# An antibody Fv against an RsaL-like helix-turn-helix protein

The binder covered a patch of an RsaL-like HTH domain-containing protein from Rhodocyclales, made up of two helix ends, a short loop and the side of an acidic helix. The light chain (LC) lay mainly over the helix ends, and the heavy chain (HC) faced the acidic helix. All structures and binding effects reported here were predicted by computation, and none was measured.

Target sequence: MARKGRAKVCKAITDPQTYRQATGLNQSAFWAPLGVTQSGGSRYESTGRAIPTPVALLLVLRDQGIINDEILEEARRTVDASRG

Starting Fv: VH: DVQLQESGPSLVKPSQTLSLTCSVTGDSVTSFHWSWIRKFPGNRLEYMGYVLSSGSPSYNPSLKSRISITRDTSKNQYYLDLNSVTTEDTATYYCANIYLGYWGQGTLVTVSA VL: DIVLTQSPATLSVTPGNSVSLSCRASQSVGSGVHWYQQKSHESPRLLIKAASILESGIPSRFSGSGSGTDFTLSINSVETEDFGMYFCQQSFKSNFTFGGGTKLEIK

Predicted structure:
């Protein structure tokens, strides 16, 4: 039986600053769609603080093109309505 | 299994509106989002836009002034309207869910006087 | 818009040989590139999603690699049913775009 390969490492998680700079987005534009403040995003980029699993999952899905910022904004509207 | 089927006219005159329907079975048009894509003579593919789960559209900027994508959840259908067509709009039109890999069989629409 | 440039435009190959098809993005698209095959008079068929994830039902001779701006579709030991058009497509930014395609033809 063939061995399963290991999951690919997501550079948005392991080196978020370099990844973000390659997209051309500033910190606010990159992190806000994920529900992360500019200062929170700055801490993930500069201190090496572990990115919480919920945010890391969104980073993977956005990296893979499964979701994008338009889809995230629509989801945010549903979140707001559900808490409302 | 999910199936998508395009329907509409095969011939449209210049300056008219091209109107197409995509009928979806096996999944809901409210699930995620659903797209229109066209293939020109010469094999160039162009993404035209999609309708989001909320019913809100997202359009290719090059088409934004003439395109409308809508849906009818009770019929499980979504629609393309392309206004003011020219012969350059002659193409095979596909409805698709790109993320799930489902495509209709495509329908050739010719724009000719 | 993000421009995807595919090369070569045409690739002639003898069945049994291996090939690589290139897709280069004008700016980083993460891993948000997908590969499609389209044969004459057929709808596009999804082969690889998210640069490297093989779609269910696609033969293992197909594989994908890359991230950021440079992406490769590889076909190991090309079979006669593999001839046709191959397109890359990005969904990293909302105005999704396709590459111009590579035609894979029998040598």
């Amino acid at each position: 039986m063939a061995r399963k390969g290991r999951a690919k490492v997501c550079k948005a998680i392991t080196d978020p600053q370099t990844y973000r700079q390659a997209t051309g987005l500033n910190q606010s534009a990159f992190w806000a769609p994920l529900g992360v403040t500019q200062s929170g995003g700055s801490r993930y980029e500069s201190t090496g603080r572990a990115i919480p699993t919920p945010v890391a999952l969104l980073l993977v899905l956005r990296d893979q093109g499964i979701i994008n910022d338009e889809i995230l904004e629509e989801a945010r509207r549903t979140v707001d309505a559900s808490r409302g | 299994d999910v199936q998508l089927q395009e329907s509409g006219p095969s011939l449209v005159k210049p300056s008219q509106t091209l109107s197409l329907t995509c009928s979806v079975t096996g999944d809901s048009v409210t699930s995620f989002h659903w797209s229109w894509i066209r293939k020109f003579p010469g094999n160039r593919l162009e993404y035209m836009g999609y309708v989001l789960s909320s019913g809100s559209p997202s359009y290719n900027p090059s088409l934004k002034s003439r395109i409308s994508i809508t849906r009818d959840t009770s019929k499980n259908q979504y629609y393309l309207d392309l206004n003011s067509v020219t012969t350059e709009d002659t193409a095979t039109y596909y409805c698709a869910n790109i993320y799930l890999g489902y495509w209709g069989q495509g329908t050739l629409v010719t724009v000719s006087a | 818009d993000i421009v995807l440039t595919q090369s070569p435009a045409t690739l002639s190959v003898t069945p049994g040989n291996s090939v690589s098809l290139s897709c280069r993005a004008s700016q980083s698209v993460g891993s948000g590139v997908h590969w499609y095959q389209q044969k004459s008079h057929e709808s596009p068929r999804l082969l690889i999603k998210a640069a490297s994830i093989l779609e269910s039902g696609i033969p293992s001779r197909f594989s994908g690699s890359g991230s950021g701006t440079d992406f490769t579709l590889s076909i190991n030991s090309v079979e006669t049913e593999d001839f046709g058009m191959y397109f890359c497509q990005q969904s990293f930014k909302s105005n999704f775009t396709f590459g111009g395609g590579t035609k894979l033809e029998i040598k």

Numbering runs sequentially along each chain and follows no antibody scheme. Binder residues carry HC or LC, and unprefixed residues belong to the target. Each variant was compared with the template, the best design up to that point.

## CDR-H2 and the light-chain loops

The first variant was HC Y50->N/LC K93->R. The tyrosine had hydrogen-bonded to E70, while the lysine only grazed L25. Scoring the pair suggested better binding, and it became the template. HC N50 hardly reached E70, but LC R93 hydrogen-bonded to the T23 backbone, and LC S28 gained a backbone-to-backbone bond with A22. Firmer anchoring at this helix end may have contributed.

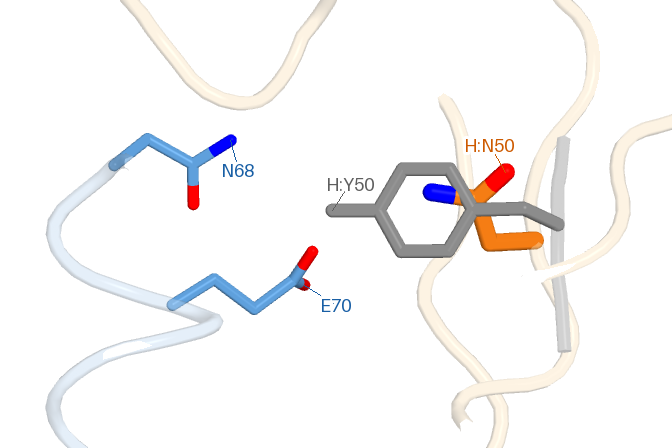
HC Y50->N near N68 and E70, with the old side chain gray, the new one orange and target residues blue. In every panel, a dashed line is a polar contact in that particular model; only those that persist from model to model count as bonds in the text.

LC S28->A/LC G30->S changed CDR-L1, where the serine bonded to the A22 backbone and rested against A22 and T23, and the glycine skimmed Y19 and D63. Predicted affinity weakened sharply. No reliable pose emerged, so the edits could not be judged separately, although either might have disturbed the shape of the loop.

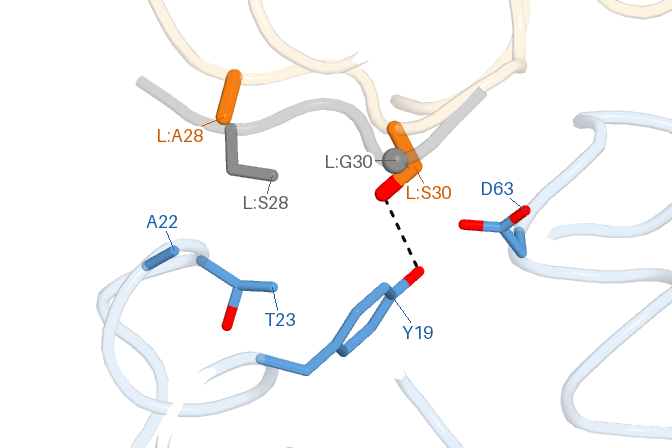
LC S28->A/LC G30->S with Y19, A22, T23 and D63.

LC S52->T replaced a CDR-L2 serine that only brushed K8. Placed in the template, it left modelled binding about where it was, and it was not kept. Threonine was equally remote from K8, so its extra methyl group probably had little to act on.

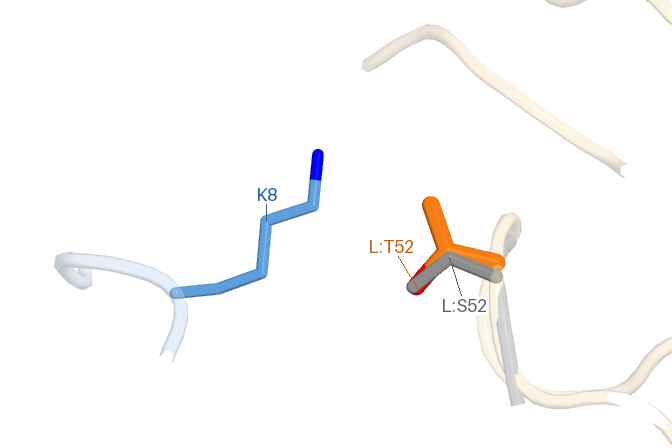
LC S52->T near K8.

## Around D63 and E70

In LC G32->S/LC S94->T, the glycine had made a backbone-to-backbone bond with D63 and the serine had leaned on E70. Scoring suggested poorer binding. LC S32 kept that bond and added others to the backbones of R62, D63 and G65, while LC T94 still met E70. LC Q27 also bonded to the T23 backbone, but LC F92 lost its packing against R62 and D63. The added hydrogen bonds may have come at the cost of a close fit.

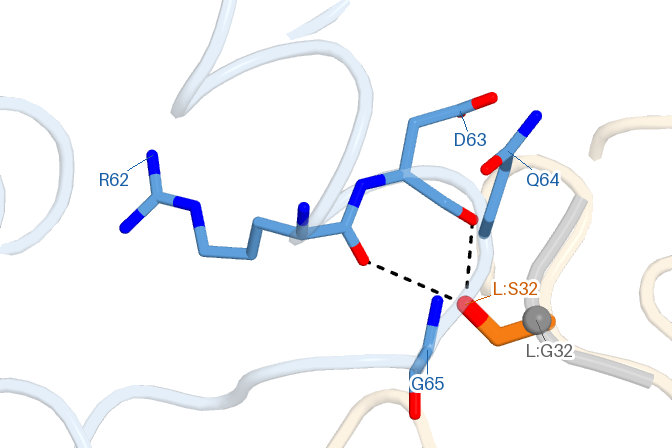
LC G32->S with R62, D63, Q64 and G65.

LC G32->N/LC S94->E altered the same contacts with D63 and E70. The pair was predicted to weaken affinity greatly, and the complex could not be modelled with confidence. Asparagine may have crowded the target backbone, and glutamate may have been repelled by E70.

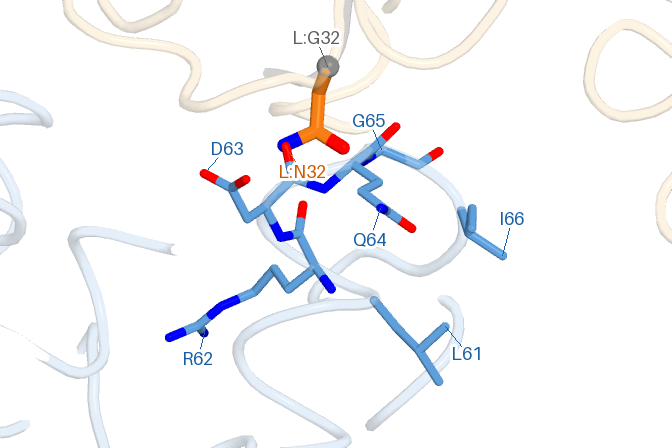
LC G32->N, laid onto the template's pose, with target residues L61 to I66.

HC S58->E/LC S31->T replaced serines that hydrogen-bonded to E70 and D63, respectively. In the template, these edits shifted computed binding very unfavorably. LC T31 preserved the D63 contacts and added a bond to its backbone, but HC E58 put a negative charge beside E70, and LC S28 lost its bond to A22. Repulsion was a plausible cause, although the threonine could not be excluded.

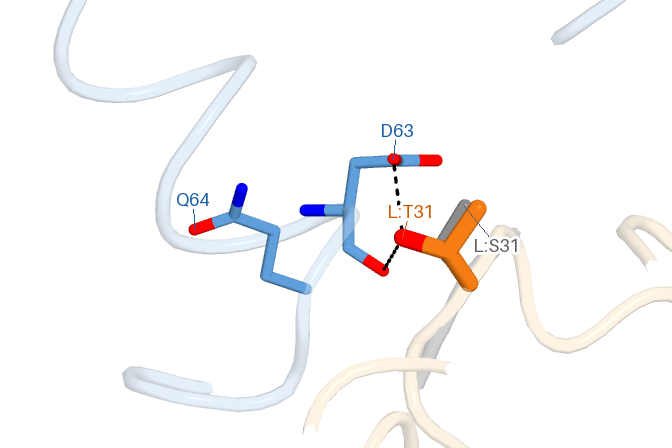
LC S31->T beside D63 and Q64.

## CDR-L3 and CDR-L1

LC F96->Y added a hydroxyl to a ring that scarcely touched N68. Scoring suggested essentially unchanged binding, and the template stood. The tyrosine stayed at the margin of N68, apparently without finding a target partner for its hydroxyl.

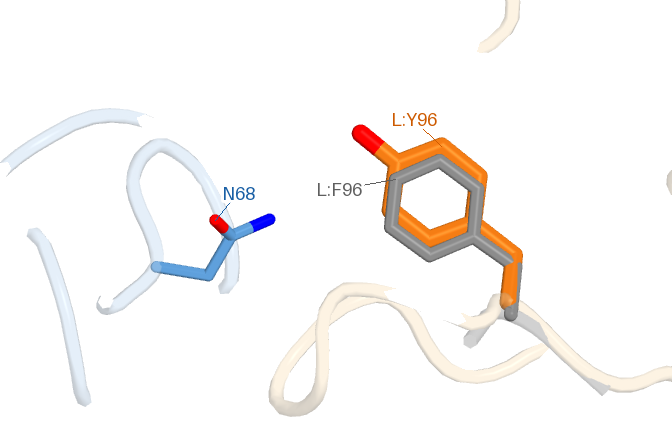
LC F96->Y near N68.

HC H33->I/LC F92->Y replaced a histidine lying against I71 and a phenylalanine packed against T23, R62 and D63. Predicted affinity stayed about the same, so neither edit was carried forward. Isoleucine still met I71, and tyrosine kept the ring's contacts while also packing against and hydrogen-bonding to Y19. The site appeared to accept either aromatic ring.

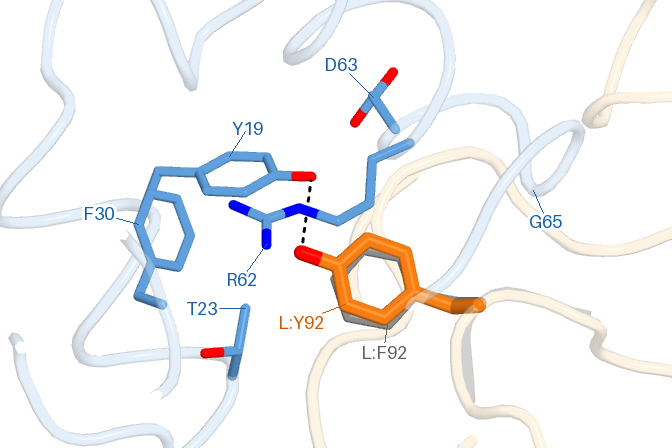
LC F92->Y among Y19, T23, F30, R62, D63 and G65.

LC F92->M exchanged the same ring for a flexible side chain. Placed in the template, it made modelled binding far worse. Methionine packed only against Y19, giving up T23, R62 and D63. Hydrophobicity alone seemed insufficient, and a broad, flat ring was probably needed to span these residues.

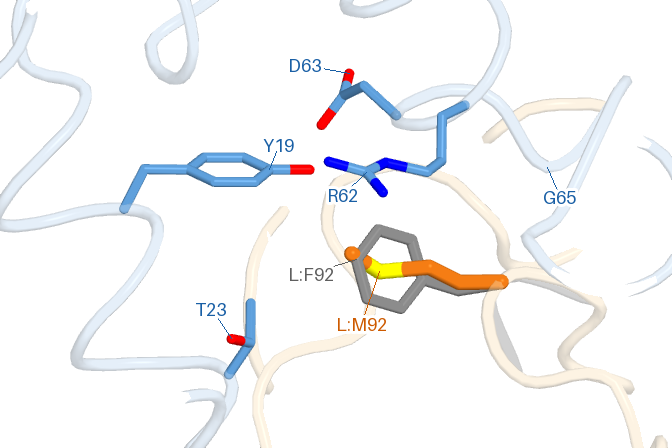
LC F92->M among Y19, T23, R62, D63 and G65.

LC S28->K changed the serine that sat against A22 and T23 and bonded to the A22 backbone. Scoring suggested much poorer binding. Lysine retained only the packing against A22, and LC F92 lost touch with T23 and R62. The long side chain may have unseated CDR-L1 and, with it, the neighboring CDR-L3.

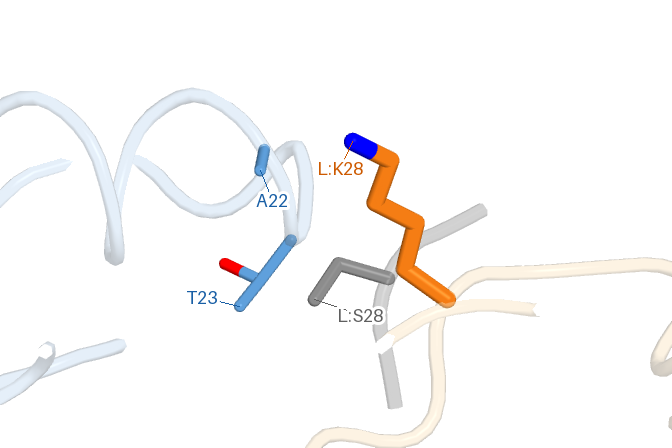
LC S28->K beside A22 and T23.

LC R93->S removed the arginine that hydrogen-bonded to the T23 backbone. This weakened predicted affinity. Serine made no lasting target contact, and a new bond from LC Q27 to the T23 backbone evidently did not compensate. The result supported a role for arginine's length and hydrogen-bond donors at this helix end.

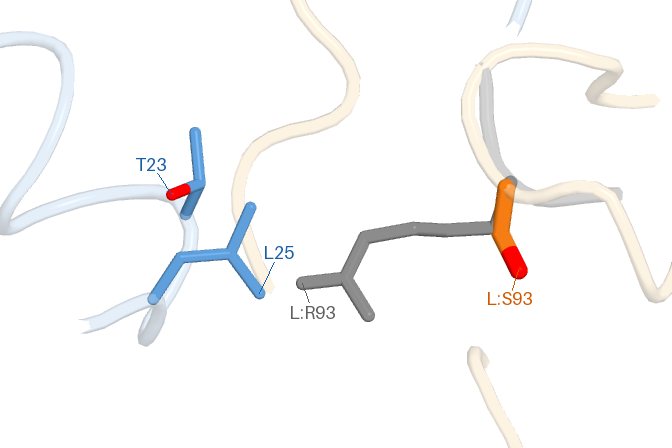
LC R93->S near T23 and L25.

## The acidic helix

HC S58->R replaced a serine hydrogen-bonded to E70. In the template, it left computed binding roughly where it was, and it was not retained. Arginine lay against E70 and formed a salt bridge with E74, but it also approached the positive R77, and HC S54 lost its backbone bond to E74. The gains and losses may have cancelled.

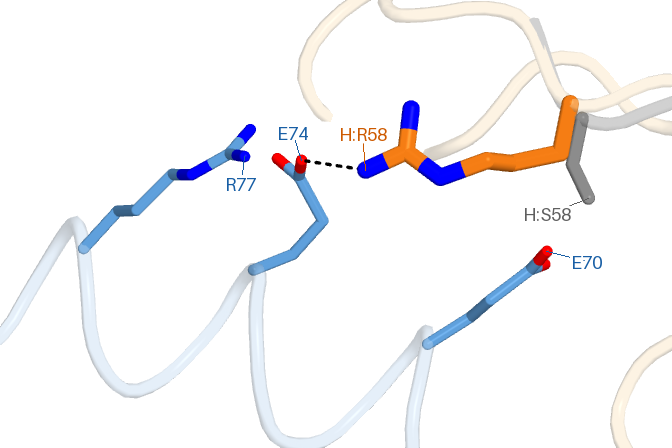
HC S58->R with E70, E74 and R77.

In HC H33->S/HC S56->R, the histidine had packed against I71 and the serine had just reached R77. Scoring suggested better binding, and the pair entered the template. HC S33 made no stable target contact, while HC R56 formed a salt bridge with E74 and packed against E74 and R77, despite the latter's like charge. HC S54 lost its packing and backbone bond with E74, but HC Y99 and the LC S91 backbone gained hydrogen bonds to N68. Either the salt bridge or closer seating on N68 could have helped, and neither edit was tested alone.

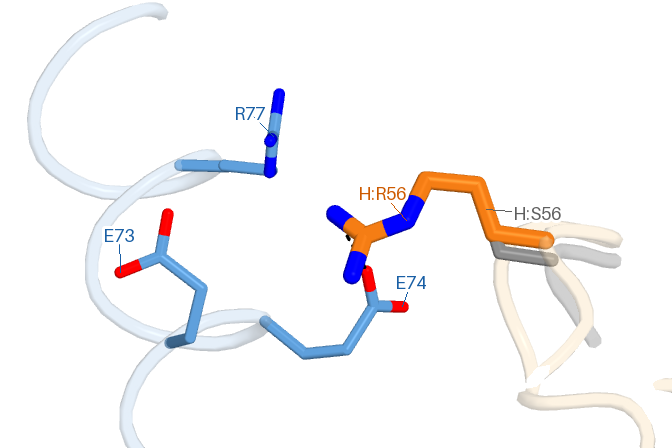
HC S56->R with E73, E74 and R77.

## The N68 loop and its flanks

HC Y99->F/LC F92->R changed a tyrosine that bonded to N68 and touched I71, together with the ring now covering Y19, T23, R62 and D63. Predicted affinity fell steeply. HC F99 packed against I66 and I71 but lacked the hydroxyl for N68, and LC R92 packed only against the like-charged R62. A bond that HC N50 had formed with E70 disappeared, as did the LC S28 bond to A22 and its packing on T23. Losing the LC F92 ring was a likely contributor, given the methionine result.

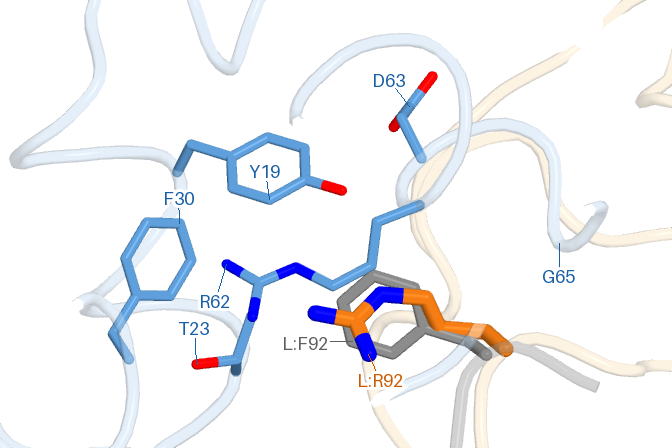
LC F92->R among Y19, T23, F30, R62, D63 and G65.

LC F96->L revisited the ring at the fringe of N68. Placed in the template, it shifted modelled binding favorably and was kept. Leucine also hardly touched N68, so its own contacts did not explain the gain. HC S54 recovered its backbone bond to E74 and LC Q27 packed against T23, hinting that the smaller side chain let both chains settle differently.

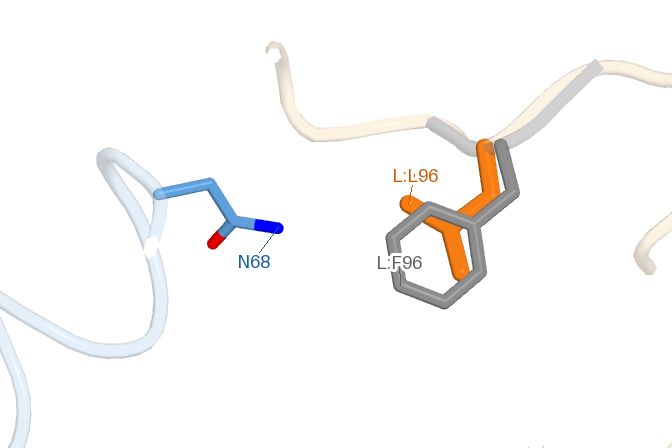
LC F96->L near N68.

LC S28->E/LC L96->K replaced the serine bonded to A22 and the leucine near N68. Scoring suggested far poorer binding. LC K96 formed a salt bridge with E70, and LC S94 exchanged a backbone bond with D69 for one to the E70 backbone. LC E28 still touched A22 and T23 but lost the backbone bond, while LC Q27 and LC R93 lost their packing on T23 and L25. As with lysine, a long side chain in place of LC S28 may have disrupted this anchor, though LC K96 could also have been costly.

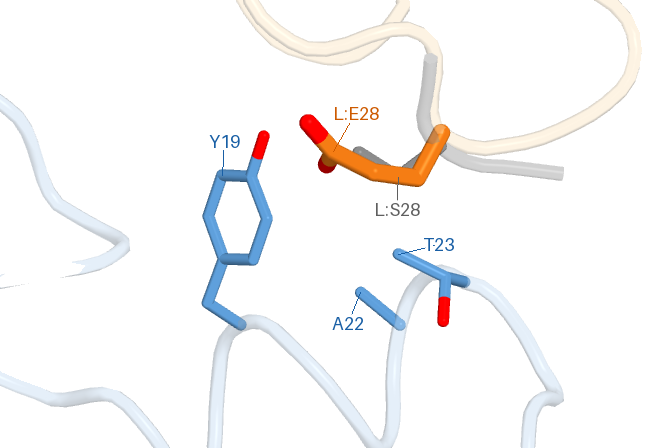
LC S28->E with Y19, A22 and T23.

In HC S54->R/LC S91->G, the HC serine had bonded to E74 through both side chain and backbone, and the LC serine had bonded to G65 and N68. The pair weakened predicted affinity. HC R54 kept the backbone bond, packed against E74 and hydrogen-bonded to T78, but formed no salt bridge. LC G91 only skirted the loop, and LC Q27 lost its T23 contact. LC H34 took over the bonding and packing at G65, apparently without making up for the losses.

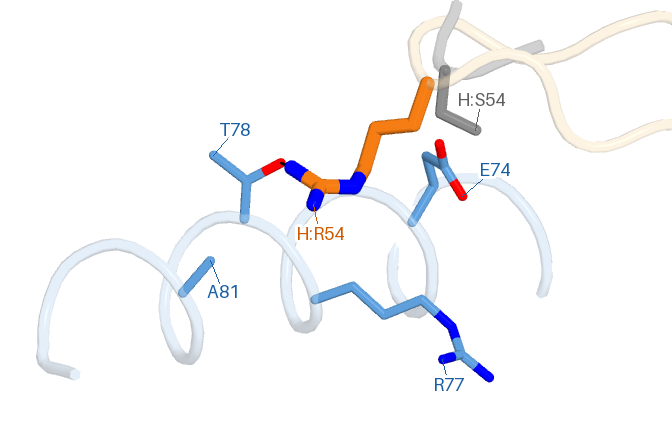
HC S54->R with E74, R77, T78 and A81.

## The overall design

The best design carried HC H33->S/HC Y50->N/HC S56->R/LC K93->R/LC F96->L. It was predicted to bind far better than the starting Fv, and its interface was modelled with confidence.

Final Fv: VH: DVQLQESGPSLVKPSQTLSLTCSVTGDSVTSFSWSWIRKFPGNRLEYMGNVLSSGRPSYNPSLKSRISITRDTSKNQYYLDLNSVTTEDTATYYCANIYLGYWGQGTLVTVSA VL: DIVLTQSPATLSVTPGNSVSLSCRASQSVGSGVHWYQQKSHESPRLLIKAASILESGIPSRFSGSGSGTDFTLSINSVETEDFGMYFCQQSFRSNLTFGGGTKLEIK

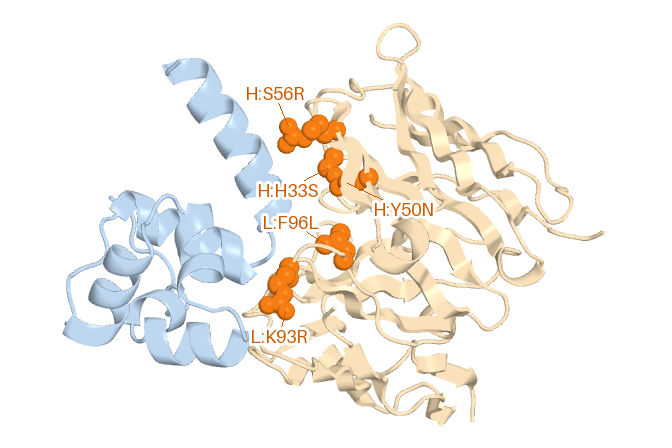
The final complex, with the target pale blue, the binder pale orange and side chains that differ from the start as orange spheres.

## What the predictions favored

On the light chain, the predictions favored an aromatic ring at LC 92 across Y19, T23, R62 and D63, serine at LC 28 against A22, and arginine at LC 93 reaching the T23 backbone. The best design also retained LC S31 and LC G32 against D63 and LC S91 on the G65 loop, although these were changed only in pairs. Leucine was preferred to an aromatic ring at LC 96.

On the heavy chain, the favored arrangement placed short polar side chains at HC 50, 54 and 58 against E70 and E74, arginine at HC 56 opposite E74, and tyrosine at HC 99 on N68 and I71. This too rested largely on paired edits.

The predictions argued against long side chains at LC 28 and non-aromatic ones at LC 92 and, less conclusively, against any side chain at LC 32 or acidic residues near E70. Extra hydrogen bonds and salt bridges brought no predicted benefit when the light chain lost its close fit at the two helix ends.